# Designing a nanobody against a Gemmatimonadaceae phosphodiesterase

The target is the RNA 2',3'-cyclic phosphodiesterase of a Gemmatimonadaceae bacterium.

Target sequence: MRLFLALDLDDDVRAAVDHAREPLRALEPSLAWVPSERLHLTLRFFGDVEPPVADALVVAVGDVARQHRPFGMVIEGLGAFPNFRRARVVWCGVEHDPRLELLHHDVELAGERCGMEVEGRPFRPHVTVGRVRAPIEEARGRALRRAARGVKLHQTQAVARITLYESTLAPDGARYRRVHAASLGGD

Starting nanobody (the binder, numbered sequentially): DVQLQESGGGSVQAGGSLTLSCTASGLVEYIGRMGWYRQAPGKERELIATINRRGKTYYKDSVQGRFIITRDNTGDNTKSTVTLQMNRLKPEDTAVYYCNTEWGLDGEQTWGQGTRVTVSS

Predicted structure:
């Protein structure tokens, strides 16, 4: 099973993200723009795991959720990875939040206890909104950057539930199946 | 972008050894774990070994103790190379072996073209 742990977006936040990315979609309509219903924030990508590990992760996700209280995080602005000059991903950013960093840290520890290796890349919370399939000409990349800097996106997303997803590849992109969801601070 | 270049493979008799190599280039500082999958005729592709940036490894039970994955973490930030040493090979190890890396913000996958390994009885 190919698994990742994510925060879902509330409908109003999802709509604000859709509105915010529209100037960029107008400039580059052929990019692989993430369908609105698939917008999310990834806490941890586990990758391919064997069934016993998947079962252990379900339990561990519940345990992590009980150790954290709900909070609000701020989704703000648009950017590109690694940058607009060599863009591979267009994303919405998240304001720095120690509570989100602690949640991610505990997810990393839980994965390690299930036999997963610790993620070696820095945690950079974001919502992926589009993927670049083919290189973008420099002038078009600059136009995307200008459009992104003009965007006024500032939305509070409730962090109250963490959801374990299975990802499968389909001809039209990834498909997500909810494996388990756990509420923060709850049983 | 991350690009993968695979090498190694071939044919060997049961009990023999082969070494596979995979070199990643491009956005190397954003590469997380690297590893190997294999696909035998008529079977699904399966994960067999991974190694993360810190050198921690995973092995599928069927290859544990026979296969050794290593990663060159030298300070050249332009390339990252993983090596799979396959020892005491069995006919059941016959497959196409695919290098894989997870990279970027979302753990995007990049795949090698595949390297055929044939183990004869």
């Amino acid at each position: 099973m190919r698994l990742f742990l994510a925060l879902d977006l509330d409908d109003d936040v999802r709509a604000a993200v859709d509105h915010a990315r529209e100037p960029l979609r107008a400039l580059e309509p052929s990019l692989a723009w993430v369908p609105s219903e698939r917008l999310h924030l990834t806490l941890r990508f586990f990758g391919d795991v064997e069934p016993p590990v998947a079962d252990a992760l379900v339990v561990a996700v519940g345990d992590v959720a009980r150790q954290h209280r709900p909070f609000g995080m701020v989704i703000e602005g648009l950017g590109a990875f690694p940058n607009f000059r060599r863009a591979r991903v267009v994303w919405c950013g998240v304001e720095h939040d120690p509570r989100l960093e602690l949640l991610h840290h505990d997810v990393e520890l839980a994965g390690e206890r299930c036999g997963m290796e610790v993620e070696g890349r820095p945690f950079r919370p974001h919502v992926t909104v589009g993927r670049v399939r083919a290189p973008i000409e420099e002038a078009r990349g600059r136009a995307l950057r200008r459009a992104a800097r003009g965007v006024k996106l500032h939305q509070t997303q409730a962090v109250a539930r963490i959801t374990l997803y299975e990802s499968t590849l389909a001809p039209d992109g990834a498909r997500y199946r909810r494996v388990h969801a756990a509420s923060l601070g709850g049983d | 972008d991350v690009q993968l270049q695979e090498s190694g493979g071939g044919s060997v008799q049961a009990g023999g050894s082969l070494t596979l190599s995979c070199t990643a280039s491009g956005l190397v500082e954003y590469i997380g774990r690297m590893g190997w999958y294999r696909q035998a005729p008529g079977k699904e592709r399966e994960l067999i070994a991974t190694i993360n940036r810190r050198g921690k490894t995973y092995y599928k039970d069927s290859v544990q103790g026979r296969f050794i994955i290593t990663r060159d973490n030298t300070g050249d930030n332009t390339k990252s190379t993983v090596t799979l040493q396959m020892n005491r090979l069995k006919p059941e190890d016959t497959a196409v072996y695919y290098c894989n890396t997870e990279w970027g913000l979302d753990g995007e996958q990049t795949w090698g073209q595949g390297t055929r390994v044939t183990v004869s009885s």

All structures and outcomes here come from comparing computed models, not from measurements.

## Trial 1: G107Y

Binder G107, in CDR3, only grazes target R2, F45 and R121. Tyrosine here is predicted to improve binding greatly, and the mutant becomes the reference for later comparisons. Y107 rests against target F45, E119 and R121 and hydrogen-bonds to R121. Its ring probably fills space that glycine leaves empty.

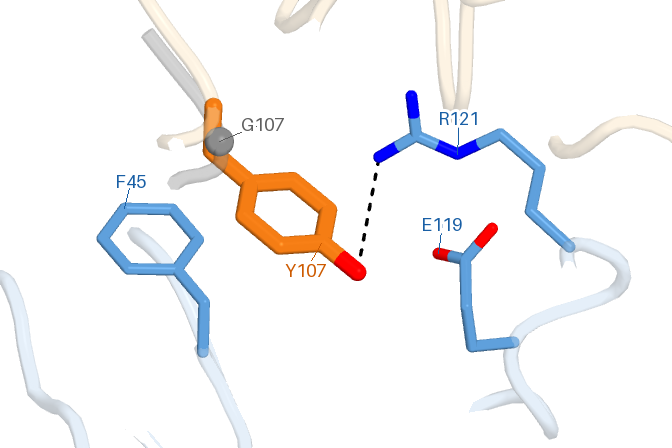
G107Y beside target F45, E119 and R121, with the old side chain gray, the new one orange and target residues blue. Here and below, any dashes link polar atoms that lie close in one sampled model; the text goes by what most predictions agree on, which may be fewer bonds.

## Trial 2: L27H, G104I and E108I

Binder L27, in CDR1, touches target P82. In CDR3, G104 hydrogen-bonds through its backbone to target R121, and E108 forms a salt bridge with R88. The trio is predicted to impair binding severely and is dropped. H27 meets R86 instead, while the isoleucines touch R121 and R88 without the old polar bonds. Losing those bonds may be the cost.

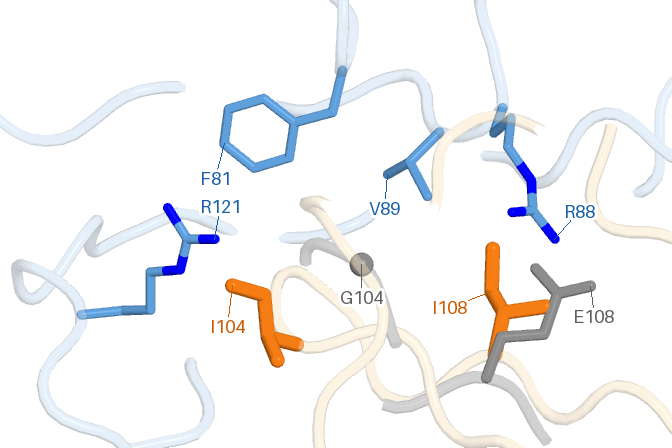
E108I and G104I near target F81, R88, V89 and R121.

## Trial 3: G104W

This time binder G104, with its backbone bond to target R121, changes alone. The reference stays, because tryptophan is predicted to impair binding sharply. W104 reaches target R121, P122 and R124, but the backbone bond disappears, and binder Y30 loses its hold on F81 and R121. The loop may need glycine's small size or flexibility to sit this close.

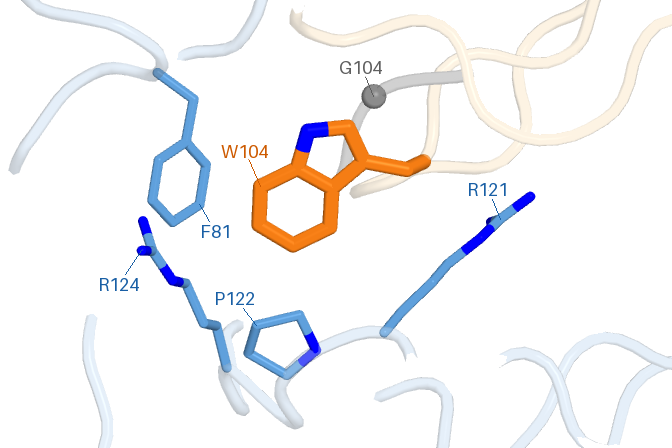
G104W with target F81, R121, P122 and R124.

## Trial 4: Y58R and L105P

Binder Y58, in CDR2, skims target E50, while L105, in CDR3, lies against F81, W91, R124 and H126. Together the mutations are predicted to improve binding greatly, giving a new reference. R58 forms a salt bridge with target E117, touches M116 and hydrogen-bonds to the D48 backbone. P105 settles against F81 and V89. Arginine plausibly suits the acidic patch and proline may stiffen the loop, but their contributions cannot be separated.

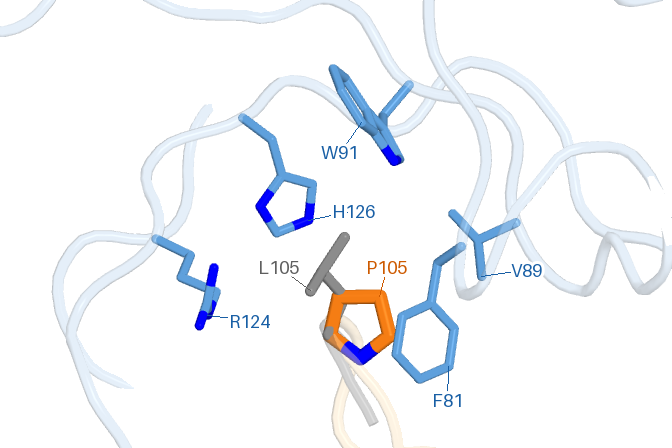
L105P among target F81, V89, W91, R124 and H126.

## Trial 5: N52T, K56S and T57F

In CDR2, binder N52 hydrogen-bonds to the target V118 backbone, K56 leans on E117, and T57 makes no lasting contact. The combination is predicted to improve binding and becomes the reference. T52 and S56 both touch E117 and bond to the V118 backbone, whereas F57 only brushes E117. Binder R33, T50 and R58 also gain contact with E117. Short hydroxyl side chains may let the loop nestle closer.

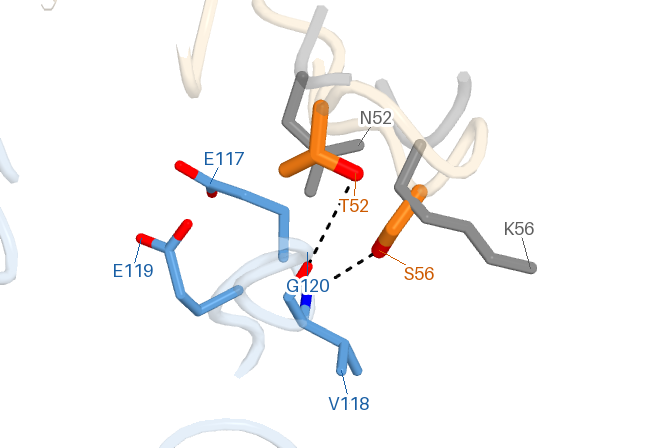
N52T and K56S beside target E117, V118, E119 and G120.

## Trial 6: S56W and Y107S

Binder S56 touches target E117 and bonds to the V118 backbone, and Y107 rests on F45 and R121. This pair is predicted to impair binding badly and is discarded. W56 still touches V118, but neither it nor binder T52 bonds to that backbone. S107 touches F45 and hydrogen-bonds to R121 without lying against it. Crowding at 56, lost ring contact at 107, or both could be responsible.

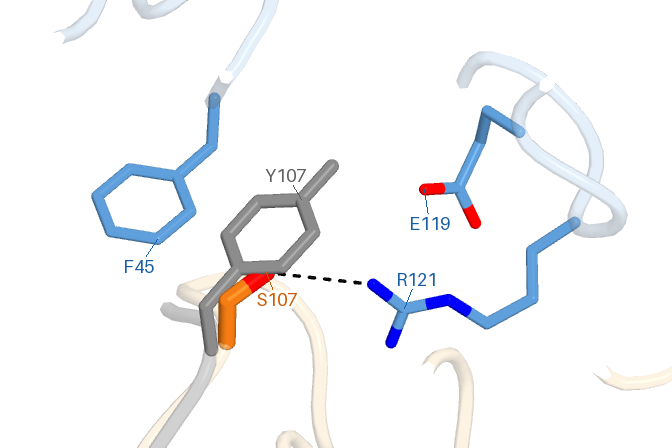
Y107S with target F45, E119 and R121.

## Trial 7: L27W and E102Q

Binder L27 now grazes target R86, while E102, in CDR3, forms a salt bridge with R2 and touches F45. The changes are predicted to impair binding and are not kept. W27 spreads across target F81, P82, R86 and R88, but neutral Q102 hardly reaches R2 or F45. The added contact apparently fails to repay the lost salt bridge.

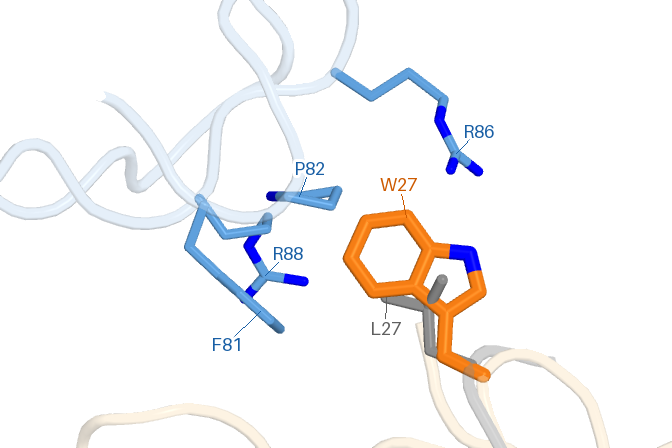
L27W near target F81, P82, R86 and R88.

## Trial 8: S56D and E108S

Binder S56 bonds to the target V118 backbone, and E108 pairs with R88. Again the reference stands, as the mutations are predicted to impair binding. D56 loses the hydrogen bond and places a negative charge beside target E117, while S108 has no stable partner. Binder D106 also loses its bonds to H126 and T128. Either mutation could account for the decline.

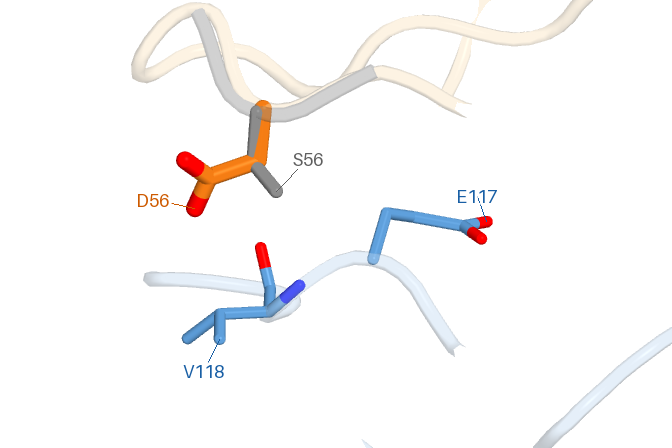
S56D beside target E117 and V118.

## Trial 9: G32I

Binder G32, in CDR1, lies just within reach of target E119 and R121. Isoleucine is predicted to leave binding about the same and is not adopted. I32 presses against both residues, and binder R33 gains a salt bridge with E119. However, the bonds from binder Y30 to R121 and from R33 to the F46 backbone vanish, so gains and losses may cancel.

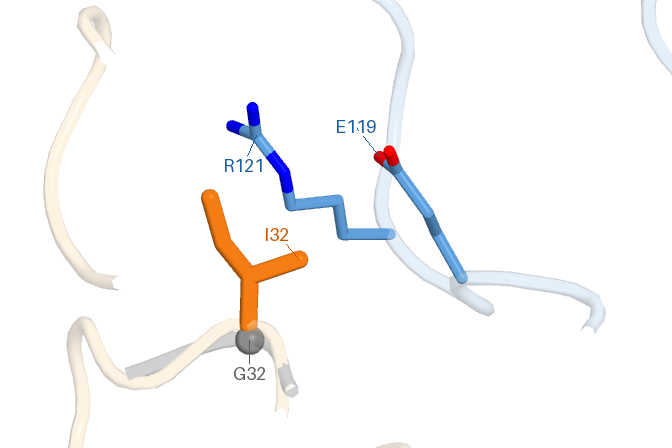
G32I with target E119 and R121.

## Trial 10: Y30K and Y107T

Binder Y30, in CDR1, covers target F81 and P82 and bonds through its backbone to R121. Y107 lies against F45 and R121. Replacing both is predicted to impair binding heavily, so the tyrosines stay. K30 makes no persistent contact, and T107 retains only F45. Broad rings probably cover these surfaces better than a flexible lysine or a short threonine.

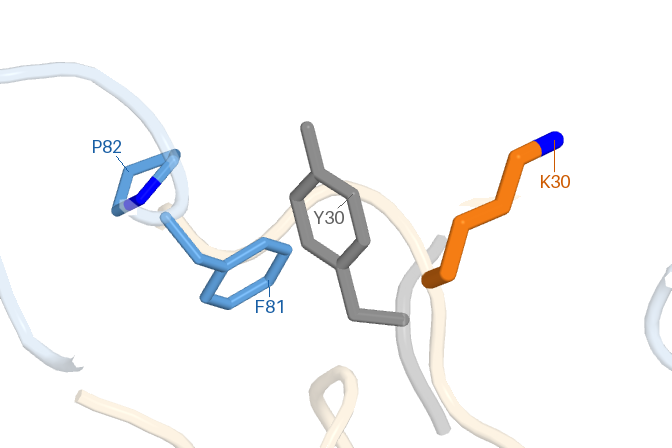
Y30K near target F81 and P82.

## Trial 11: Y30I, R58K and W103F

Binder Y30 contacts target F81, P82 and R121, R58 engages D48, M116 and E117, and W103, in CDR3, lies against R88. The set is predicted to impair binding greatly and is rejected. K58 preserves the polar bonds but loses M116, while I30 and F103 make only glancing contacts. Keeping charge or hydrophobic character seems insufficient when side chains shrink, though no single mutation can be blamed.

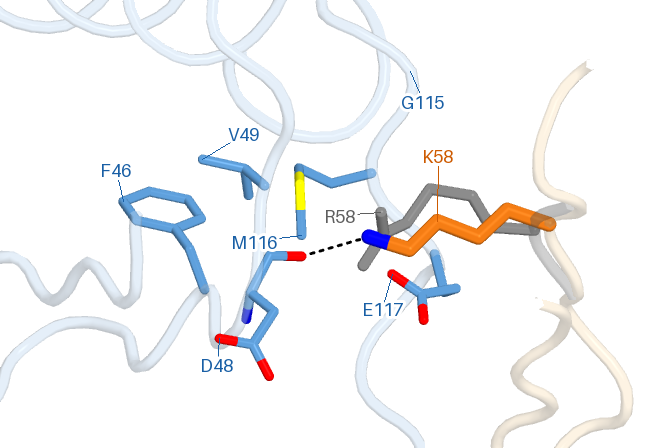
R58K among target F46, D48, V49, G115, M116 and E117.

## Trial 12: F57R and D106R

Binder F57 brushes target E117. D106, in CDR3, touches V89, hydrogen-bonds to H126 and T128, and forms a salt bridge with R131. The two arginines are predicted to impair binding and are set aside. R57 stays peripheral, while R106 loses the polar bonds and puts a positive charge near target R131. That reversal is the likelier cause.

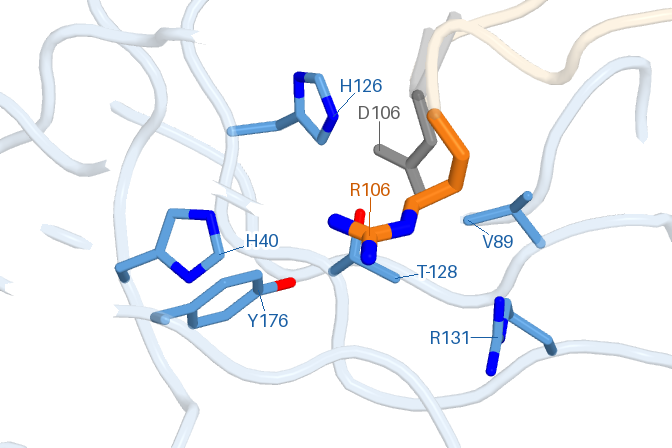
D106R with target H40, V89, H126, T128, R131 and Y176.

## Trial 13: L27Y and F57Y

Binder L27 and F57 lightly touch target R86 and E117, respectively. With tyrosine at both, predicted binding hardly changes, and the reference remains. Y27 meets target P82 and Y57 still skims E117, while binder T52 loses its bond to V118. Both positions probably lie at the edge of the interface.

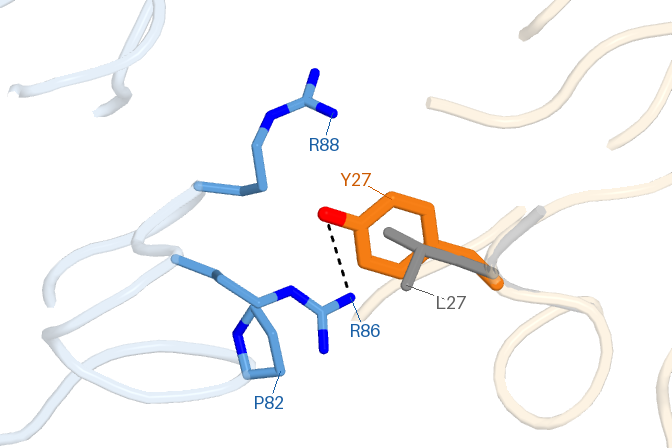
L27Y near target P82, R86 and R88.

## Trial 14: R54K

Binder R54, in CDR2, rests against target G120. Lysine is predicted to make little difference to binding and is not carried forward. K54 keeps that contact, suggesting that either long, basic side chain serves.

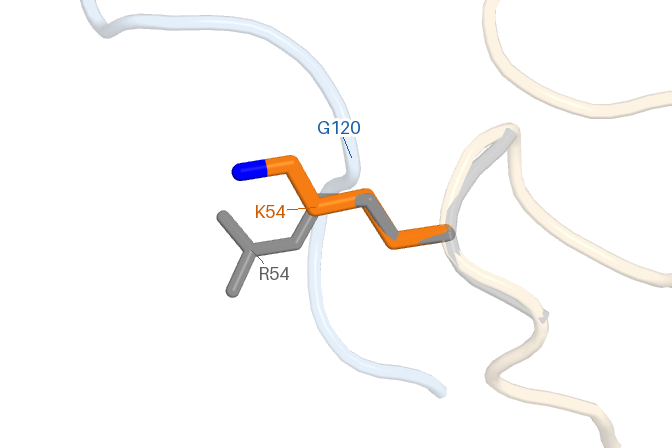
R54K beside target G120.

## Trial 15: G32D and G104S

Binder G32 grazes target E119 and R121, and G104 makes its backbone bond to R121. These mutations are predicted to impair binding severely and are dropped. D32 bonds to the target G120 backbone but sits near the like-charged E119. S104 touches R121 without the backbone bond, as isoleucine and tryptophan did. Charge repulsion and the loss of glycine at 104 may both contribute.

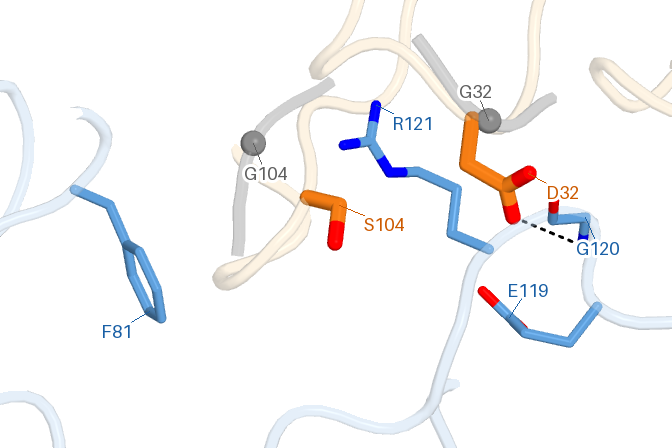
G32D and G104S with target F81, E119, G120 and R121.

## The final design

The best design is the reference from trial 5, carrying N52T, K56S, T57F, Y58R, L105P and G107Y. It is predicted to bind far better than the starting nanobody, and its interface is modelled with confidence.

Final sequence: DVQLQESGGGSVQAGGSLTLSCTASGLVEYIGRMGWYRQAPGKERELIATITRRGSFRYKDSVQGRFIITRDNTGDNTKSTVTLQMNRLKPEDTAVYYCNTEWGPDYEQTWGQGTRVTVSS

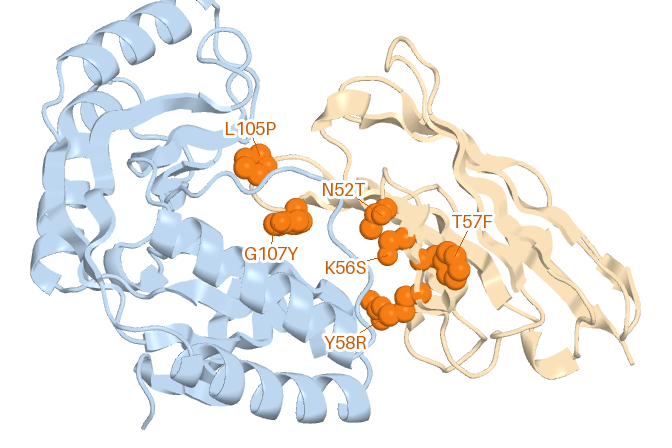
The final complex, with the target pale blue, the binder pale orange and side chains that differ from the start as orange spheres.

## What this target wants

The predictions favor matching two oppositely charged regions. Acidic binder residues E102, D106 and E108 face target R2, R131 and R88, respectively. Basic R33 and R58 pair with target E117, and framework K60 pairs with E50. Nearby, short hydroxyl side chains at binder 52 and 56 bond to the V118 backbone.

They also favor large aromatic side chains at binder 107, against target F45 and R121, at 30, against F81 and P82, and at 103, against R88. Glycine is preferred at 104, and proline fits at 105. Binder positions 27, 54 and 57 appear more tolerant.

The models argue against replacing G104, shrinking the aromatics, removing CDR3's acidic groups, adding bulk at 56, or placing acids beside target E117 and E119. Most of these preferences are inferred from combined mutations, and only G107Y and G104W show large predicted effects in isolation.